Designing a minibinder against a Chryseobacterium peptidase M41 domain protein

The target was a peptidase M41 domain-containing protein from the Chryseobacterium group, possibly a single domain of it. The site consisted mainly of beta strands and neighboring loops. The binder, a largely helical 78-residue protein, paired a short strand with one of the target's. All structures and effects on binding were computed, and none was tested by experiment.

Target sequence: MNYYKEDELKKVLIHELGHFVAHQILFENFEYSEPINIGICYENEKYLGQVNARRRNNHPKRIAYPGQSNMQEFEDVASTLYGCIFQSIFTRIDVCNCYNSIDGSYDFSQIKLAFIEFGEDIEQYKDLFFSHFHILNQSEIPEMISQISLNDFFEPKPNNQYLILSRDVLNNSNIKKIIKIVTPMYLNFYKKIKKRNPTV

Starting binder: MDLTDEEVAEIAKELAGMTLEEWKARFGDNDNLIEMFKALAKSPDGVRAALKFYEGLRNGHPTEMTDEELEALEKAIE

The two are predicted to dock like this:
């Protein structure tokens, strides 16, 4: 079965799965919104994706004005990083190149805004970000990501048709295993970001 | 980004007035995507879901939707 621009579609799926996994861990361990499904759209000769989440009523999202980060707390930087982390593991392209590309430049812009908004210095955190990426890249996660199949998430269309992922993300056995393995590493990373107290 | 009912109604009117050529200019020859957005444009919750989905494609973080917006999206995707 064939997908239109299959390699690009899988790359976008893996990027969004990075965000999904991180947010599922936040939902399970903290009072974050529940990720529900992944939507992917083919527009302007490229695939774009996003995670749909159920609105959190007991922890309402802060209104983000122009020039403000879309993050509720600075520690959400950890989850925003995960799109390019998963994508870079999958593509074997350096994670910094992902953040400098159209695939991750918006995520990176949100991280930069979070650093400015919360008065944090990104140079104080780079060692944590690279160390965490290294830990994941040396784990079982790269092999598990390589085993992800487009067929598990949506039906193939041979033309440039839009495909939406709305079900079975959390019920997918590979995703369940990834979440189980990533959770302790993610929580440790999240705590390290939360504890970092630069004297600037 | 919570739009007023008046803003949602104006957007719904604009979407309902789009020609097939205008839909294809935005989404290409993707009939499933075009039909999904047309279905979403028929209700206020559908319009809100469509706008949030489209904005989310640009944001790179999970897009928070109400239960009604999620239901509208799921029905349109069918």
């Amino acid at each position: 079965m064939n997908y239109y621009k299959e390699d690009e579609l899988k790359k976008v799926l893996i990027h969004e799965l990075g965000h999904f996994v991180a947010h599922q861990i936040l939902f399970e361990n903290f009072e974050y919104s529940e990720p529900i499904n992944i939507g992917i759209c083919y527009e302007n000769e490229k695939y774009l994706g996003q995670v749909n989440a159920r609105r959190r009523n007991n922890h309402p999202k802060r209104i983000a004005y122009p020039g403000q980060s879309n993050m509720q707390e600075f520690e959400d930087v950890a989850s925003t990083l995960y799109g390019c982390i998963f994508q870079s593991i999958f593509t074997r392209i350096d994670v910094c190149n992902c953040y400098n590309s159209i695939d991750g430049s918006y995520d990176f812009s949100q991280i930069k805004l979070a650093f400015i908004e919360f008065g944090e210095d990104i140079e104080q955190y780079k060692d944590l970000f690279f160390s965490h990426f290294h830990i994941l890249n040396q784990s079982e996660i790269p092999e598990m990501i390589s085993q992800i199949s487009l067929n598990d998430f949506f039906e193939p269309k041979p033309n440039n048709q839009y495909l939406i992922l709305s079900r079975d993300v959390l019920n997918n056995s590979n995703i369940k295993k990834i979440i189980k393995i990533v959770t302790p590493m993610y929580l440790n990373f999240y705590k390290k970001i939360k504890k970092r107290n630069p004297t600037v | 980004m919570d739009l007023t009912d008046e803003e949602v109604a104006e957007i719904a009117k604009e979407l309902a007035g789009m020609t097939l050529e205008e839909w294809k200019a935005r989404f290409g020859d993707n009939d499933n995507l075009i039909e999904m957005f047309k279905a979403l444009a028929k209700s206020p919750d559908g319009v809100r879901a469509a706008l949030k989905f489209y904005e989310g494609l640009r944001n790179g973080h999970p897009t928070e939707m109400t239960d009604e917006e999620l239901e509208a999206l799921e029905k349109a995707i069918e």

Each step changed the parent, meaning the best design so far. Residues belong to the binder unless marked as the target's.

1. Glutamate 74 was swapped to alanine in helix 5, where it had grazed target Ile36 and Asn37. Predicted binding moved neither up nor down, and the starting design remained the parent. Ala74 made no lasting contact, while Asn30 gained a hydrogen bond to the backbone of target Tyr42. The glutamate had probably contributed little.

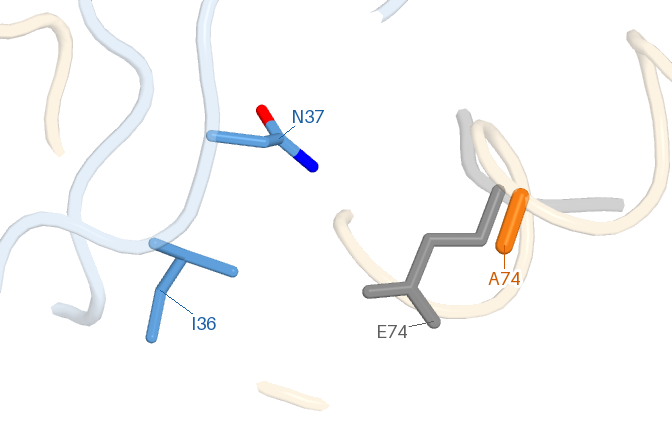
Glutamate 74 to alanine near target Ile36 and Asn37, with the old side chain gray, the new one orange and target residues blue. These views use one predicted model apiece and draw its polar contacts as dashes; the text goes by what most predictions agree on, which may be fewer bonds.

2. Threonine 63 went to serine and isoleucine 77 to glutamine. Thr63, in the strand, had hydrogen-bonded to target Gln50 and paired backbones with target Val51 and Ala53; Ile77, in helix 5, had lacked a regular partner. Once both swaps were in place, the binder was predicted to bind more tightly, and it became the parent. Ser63 kept the strand's bonds, Gln77 lay against target Leu165 and hydrogen-bonded to its backbone, and Asn30 bonded to the backbone of target Tyr42. Glutamine's amide, which can form bonds that isoleucine's side chain cannot, may have helped, but neither swap was tried alone.

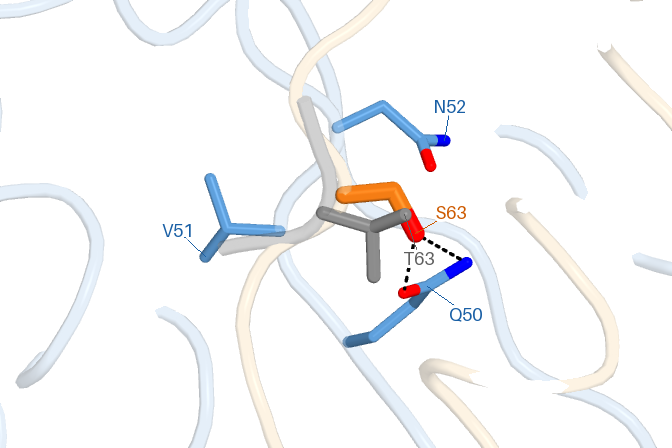
Threonine 63 to serine, with target Gln50, Val51 and Asn52.

3. Methionine 65 went to glutamate in the strand, where its backbone had paired with target Ala53 and Arg55. By the model's reckoning, this was a far weaker binder than the parent, and it was dropped. No reliable bound arrangement emerged. Backbone contacts alone did not explain the loss, though placing a charge in a partly sheltered spot may have been costly.

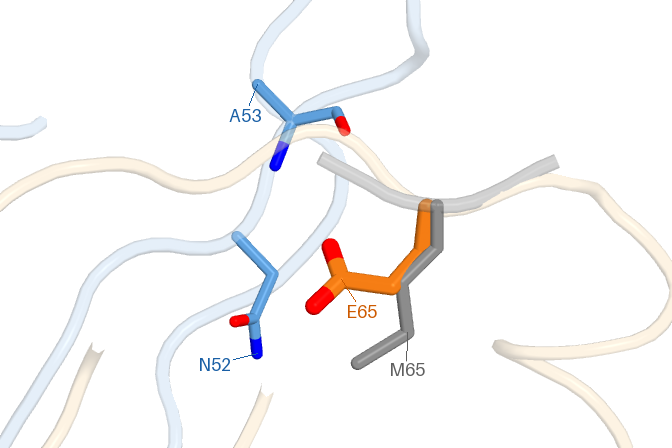
Methionine 65 to glutamate, with target Asn52 and Ala53.

4. Glycine 56 went to alanine and serine 63 to tyrosine. Gly56, in helix 4, had brushed target Gln50, while Ser63 had bonded to target Gln50, Val51 and Ala53. Predicted binding went sharply downward, so the parent stayed. The variant could not be placed on the target with confidence. Both swaps added bulk near target Gln50, and either might have crowded the paired strands.

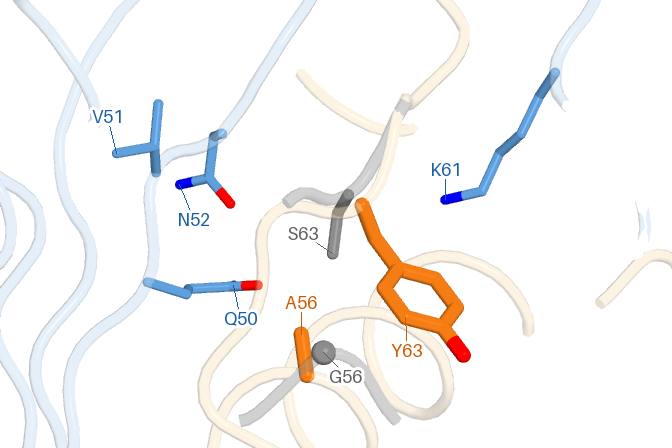
Serine 63 to tyrosine and glycine 56 to alanine, with target Gln50, Val51, Asn52 and Lys61.

5. Proline 62 went to threonine in the loop before the strand, where it had rested on target His23. With this swap, the binder was expected to hold the target more tightly, and it became the parent. Thr62 touched both target His23 and Val51. Elsewhere, Gln77 reached target Ile164, while His61 left target Asn70 and Glu64 left target Lys61. Threonine suits an extended backbone and may have eased the loop's entry into the strand.

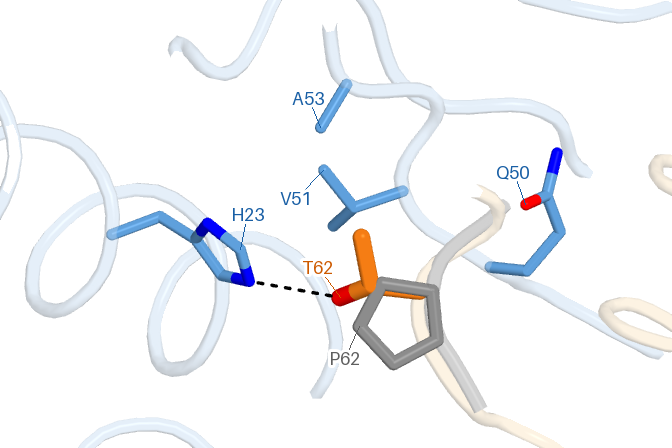
Proline 62 to threonine, with target His23, Gln50, Val51 and Ala53.

6. Methionine 1, which had lightly touched target Lys61 and Ile63, went to isoleucine. The model rated the variant about as good a binder as the parent, which was retained. Ile1 found no steady partner, and Asn59 gained a backbone hydrogen bond to target Tyr106. The side chain at this tip seemed to matter little.

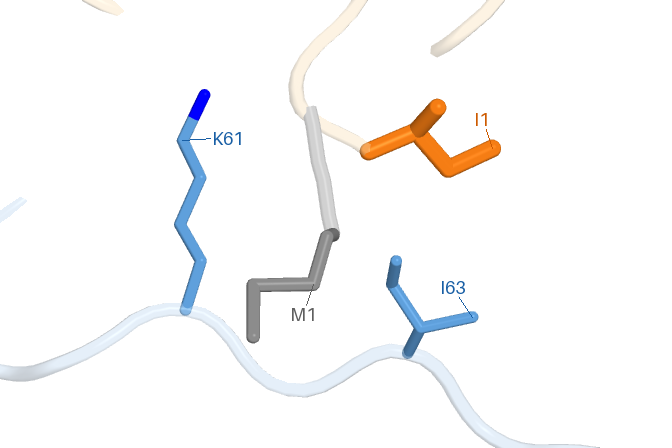
Methionine 1 to isoleucine, with target Lys61 and Ile63.

7. Methionine 1 went to isoleucine, phenylalanine 27 to histidine and serine 63 to phenylalanine. Met1 had skimmed target Lys61 and Ile63, Phe27 in helix 2 had skimmed target Glu43, and Ser63 had bonded to target Gln50, Val51 and Ala53. Computed binding fell steeply, and the swaps were discarded. No convincing complex formed in the model. Since Ile1 alone had been neutral, suspicion fell on the others, especially Phe63, which removed a hydroxyl and, as in step 4, put a large ring into the strand. His27 could not be excluded.

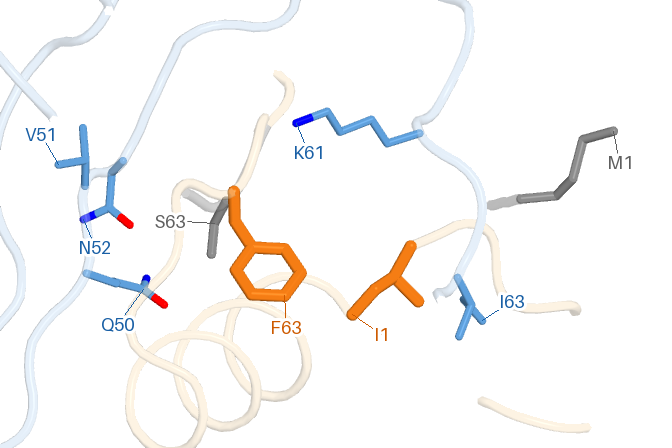
Serine 63 to phenylalanine and methionine 1 to isoleucine, with target Gln50, Val51, Asn52, Lys61 and Ile63.

8. Glutamate 64 went to aspartate in the strand, where it had leaned on target Ser33 and hydrogen-bonded to it. After the swap, the binder was predicted to bind much as before, and the parent stood. Asp64 kept the hydrogen bond but not the packing, and Gln77 lost touch with target Ile164. Either acid apparently served as a partner for the serine.

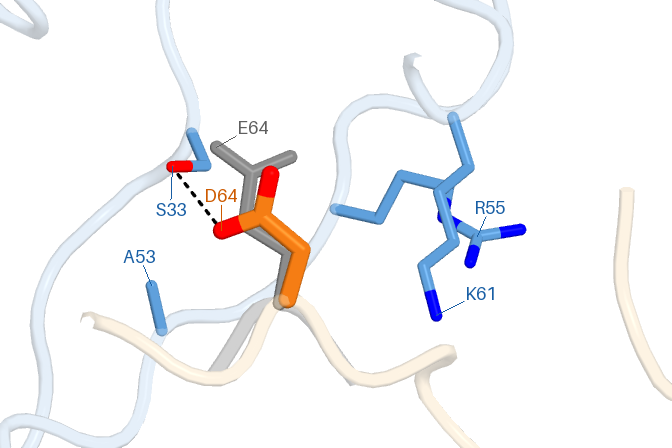
Glutamate 64 to aspartate, with target Ser33, Ala53, Arg55 and Lys61.

9. Lysine 52 went to asparagine in helix 4, where its positive charge had sat near that of target Arg55. The model judged the variant a weaker binder than the parent, so Lys52 stayed. Asn52 hydrogen-bonded to target Lys61, and Leu57 gained a backbone hydrogen bond to target Gln50. These seemingly helpful changes did not explain the decline; asparagine's poorer fit to helices was one possible cause.

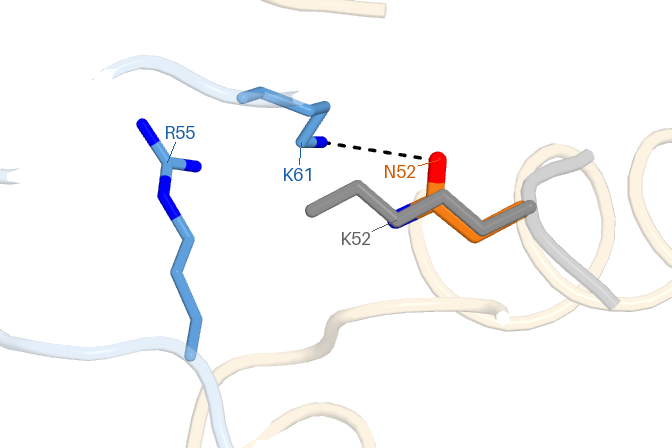
Lysine 52 to asparagine, with target Arg55 and Lys61.

10. Phenylalanine 53 went to leucine in helix 4, where its ring had pressed against target Gly39, Gln50, Asn52 and Ile164. Predicted binding moved upward, making this the parent. Leu53 only grazed target Gln50, Asn52 and Leu163, but Leu33 and Met36 now met target Leu163, and Met36 also reached target Leu165. The smaller side chain may have let helix 3 settle onto this hydrophobic patch.

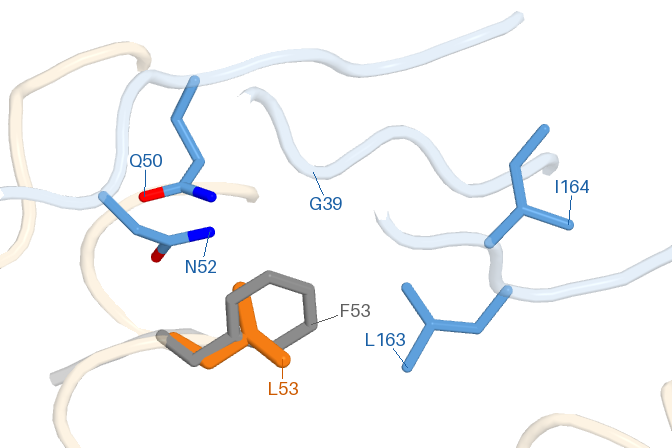
Phenylalanine 53 to leucine, with target Gly39, Gln50, Asn52, Leu163 and Ile164.

11. Arginine 58 went to asparagine and glutamine 77 back to isoleucine. Arg58, in helix 4, had formed a salt bridge with target Glu43; Gln77 had touched target Ile164 and Leu165 and bonded to the latter's backbone. With both swaps made, the binder was predicted to bind far more loosely, and neither was kept. Asn58 had no lasting contact, and Ile77 merely rested on target Leu165. Leu33 lost target Leu163 and Met36 lost target Leu165, although Leu57 gained a backbone hydrogen bond to target Gln50. Losing either the salt bridge or glutamine's hydrogen bond could have contributed.

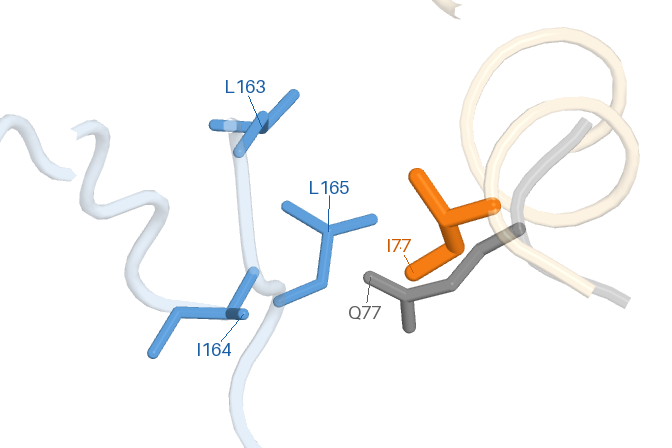
Glutamine 77 to isoleucine, with target Leu163, Ile164 and Leu165.

12. Histidine 61 went to glutamine, leucine 70 to methionine and leucine 73 to histidine. His61, in a loop, had lain against target Tyr106, while Leu70 and Leu73 in helix 5 had met target Arg54 and Leu165, respectively. By the model's estimate, the variant bound far more weakly than the parent, and it was set aside. Its position on the target was uncertain. A polar histidine facing target Leu165 was a plausible liability, but the swaps' effects could not be separated.

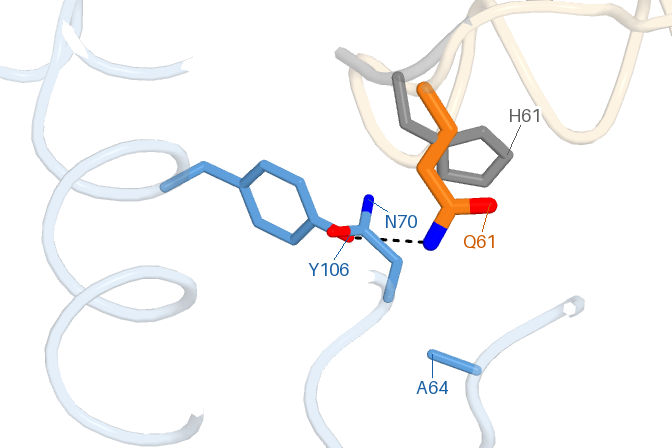
Histidine 61 to glutamine, with target Ala64, Asn70 and Tyr106.

13. Glycine 56 went to glutamate and threonine 62 to phenylalanine. Gly56 had just reached target Gln50, and Thr62 had sat against target His23 and Val51. Predicted binding dropped sharply, leaving the parent unchanged. The model found no dependable binding geometry. As in step 4, enlarging position 56 may have caused crowding, though the ring at 62 could equally have done so.

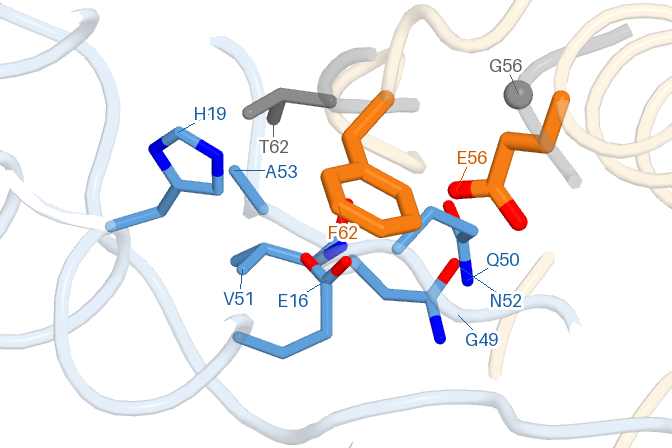
Threonine 62 to phenylalanine and glycine 56 to glutamate, laid onto the parent's pose, with target Glu16, His19, Gln50 and Val51.

14. In helix 3, aspartate 31 went to histidine, asparagine 32 to aspartate and phenylalanine 37 to leucine. Only Asn32 had made regular contact, with target Tyr162. Once these swaps were made, the binder was predicted to bind more tightly, and it became the parent. His31 touched target Gln161 and formed a backbone hydrogen bond with it. Asp32 formed a salt bridge with target Lys157 and lay against target Gln161 and Leu163, while Leu37 had no steady partner. Charge pairing and a closer fit to this target loop probably helped, though no swap was isolated.

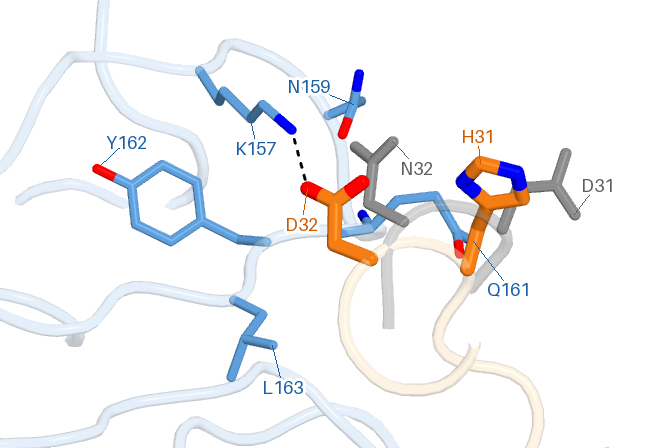
Asparagine 32 to aspartate and aspartate 31 to histidine, with target Lys157, Gln161, Tyr162 and Leu163.

15. Aspartate 32 went to glycine and leucine 53 back to phenylalanine. Asp32 had paired with target Lys157 and touched target Gln161 and Leu163; Leu53 had brushed target Gln50 and Asn52. In the model, the variant bound about as well as the parent, which was kept. Gly32 made only glancing contacts, His31 lost target Gln161, and Asn30 lost its bond to the backbone of target Tyr162. Meanwhile, Phe53 nestled against target Gly39, Gln50, Asn52, Leu163 and Leu165, Leu57 reached target Leu48, Leu73 reached target Asn52, and Gln77 bonded to the backbone of target Leu165. Gains around the ring may have offset losses along the target loop.

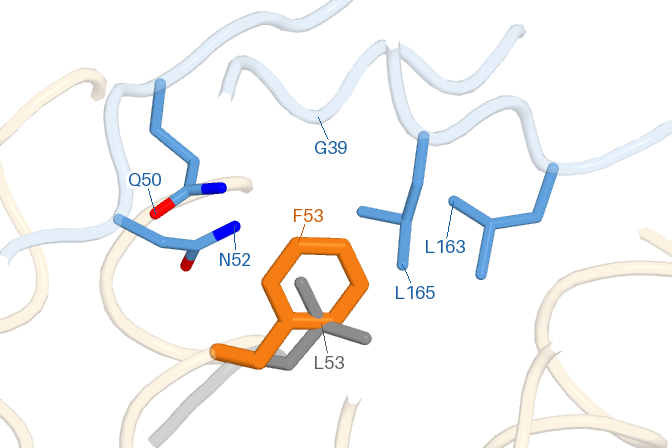
Leucine 53 to phenylalanine, with target Gly39, Gln50, Asn52, Leu163 and Leu165.

The best design came from step 14 and carried His31, Asp32, Leu37, Leu53, Thr62, Ser63 and Gln77. It was predicted to bind far better than the starting design, with a confidently modeled interface.

Final binder: MDLTDEEVAEIAKELAGMTLEEWKARFGDNHDLIEMLKALAKSPDGVRAALKLYEGLRNGHTSEMTDEELEALEKAQE

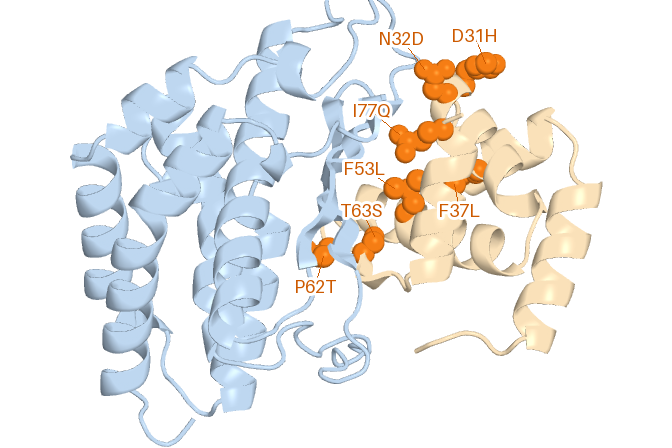
The final complex, with the target pale blue, the binder pale orange and side chains that differ from the start as orange spheres.

The predictions favored a binder whose strand paired through Ser63 and Met65 with the backbone of target Val51, Ala53 and Arg55. They favored threonine at 62, a small hydroxyl side chain at 63 facing target Gln50, and methionine over glutamate at 65; either acid served at 64. Hydrophobic side chains flanked the strand: Leu57 against target Ile40 and Cys41, Leu33 and Met36 against target Leu163, Leu70 against target Ile36 and Arg54, and Leu73 against target Leu165. Leucine beat phenylalanine at 53 when changed alone. The best design also placed glutamine at 77 beside target Leu165, and acids at 2, 32 and 67 opposite target Arg55, Lys157 and Arg54, respectively.

The predictions argued against glutamate at 65 and asparagine at 52. On the less certain evidence of combined swaps, they also disfavored aromatic rings at 62 or 63, enlarging Gly56, giving up Arg58 and Gln77 together, and changing His61, Leu70 and Leu73 together.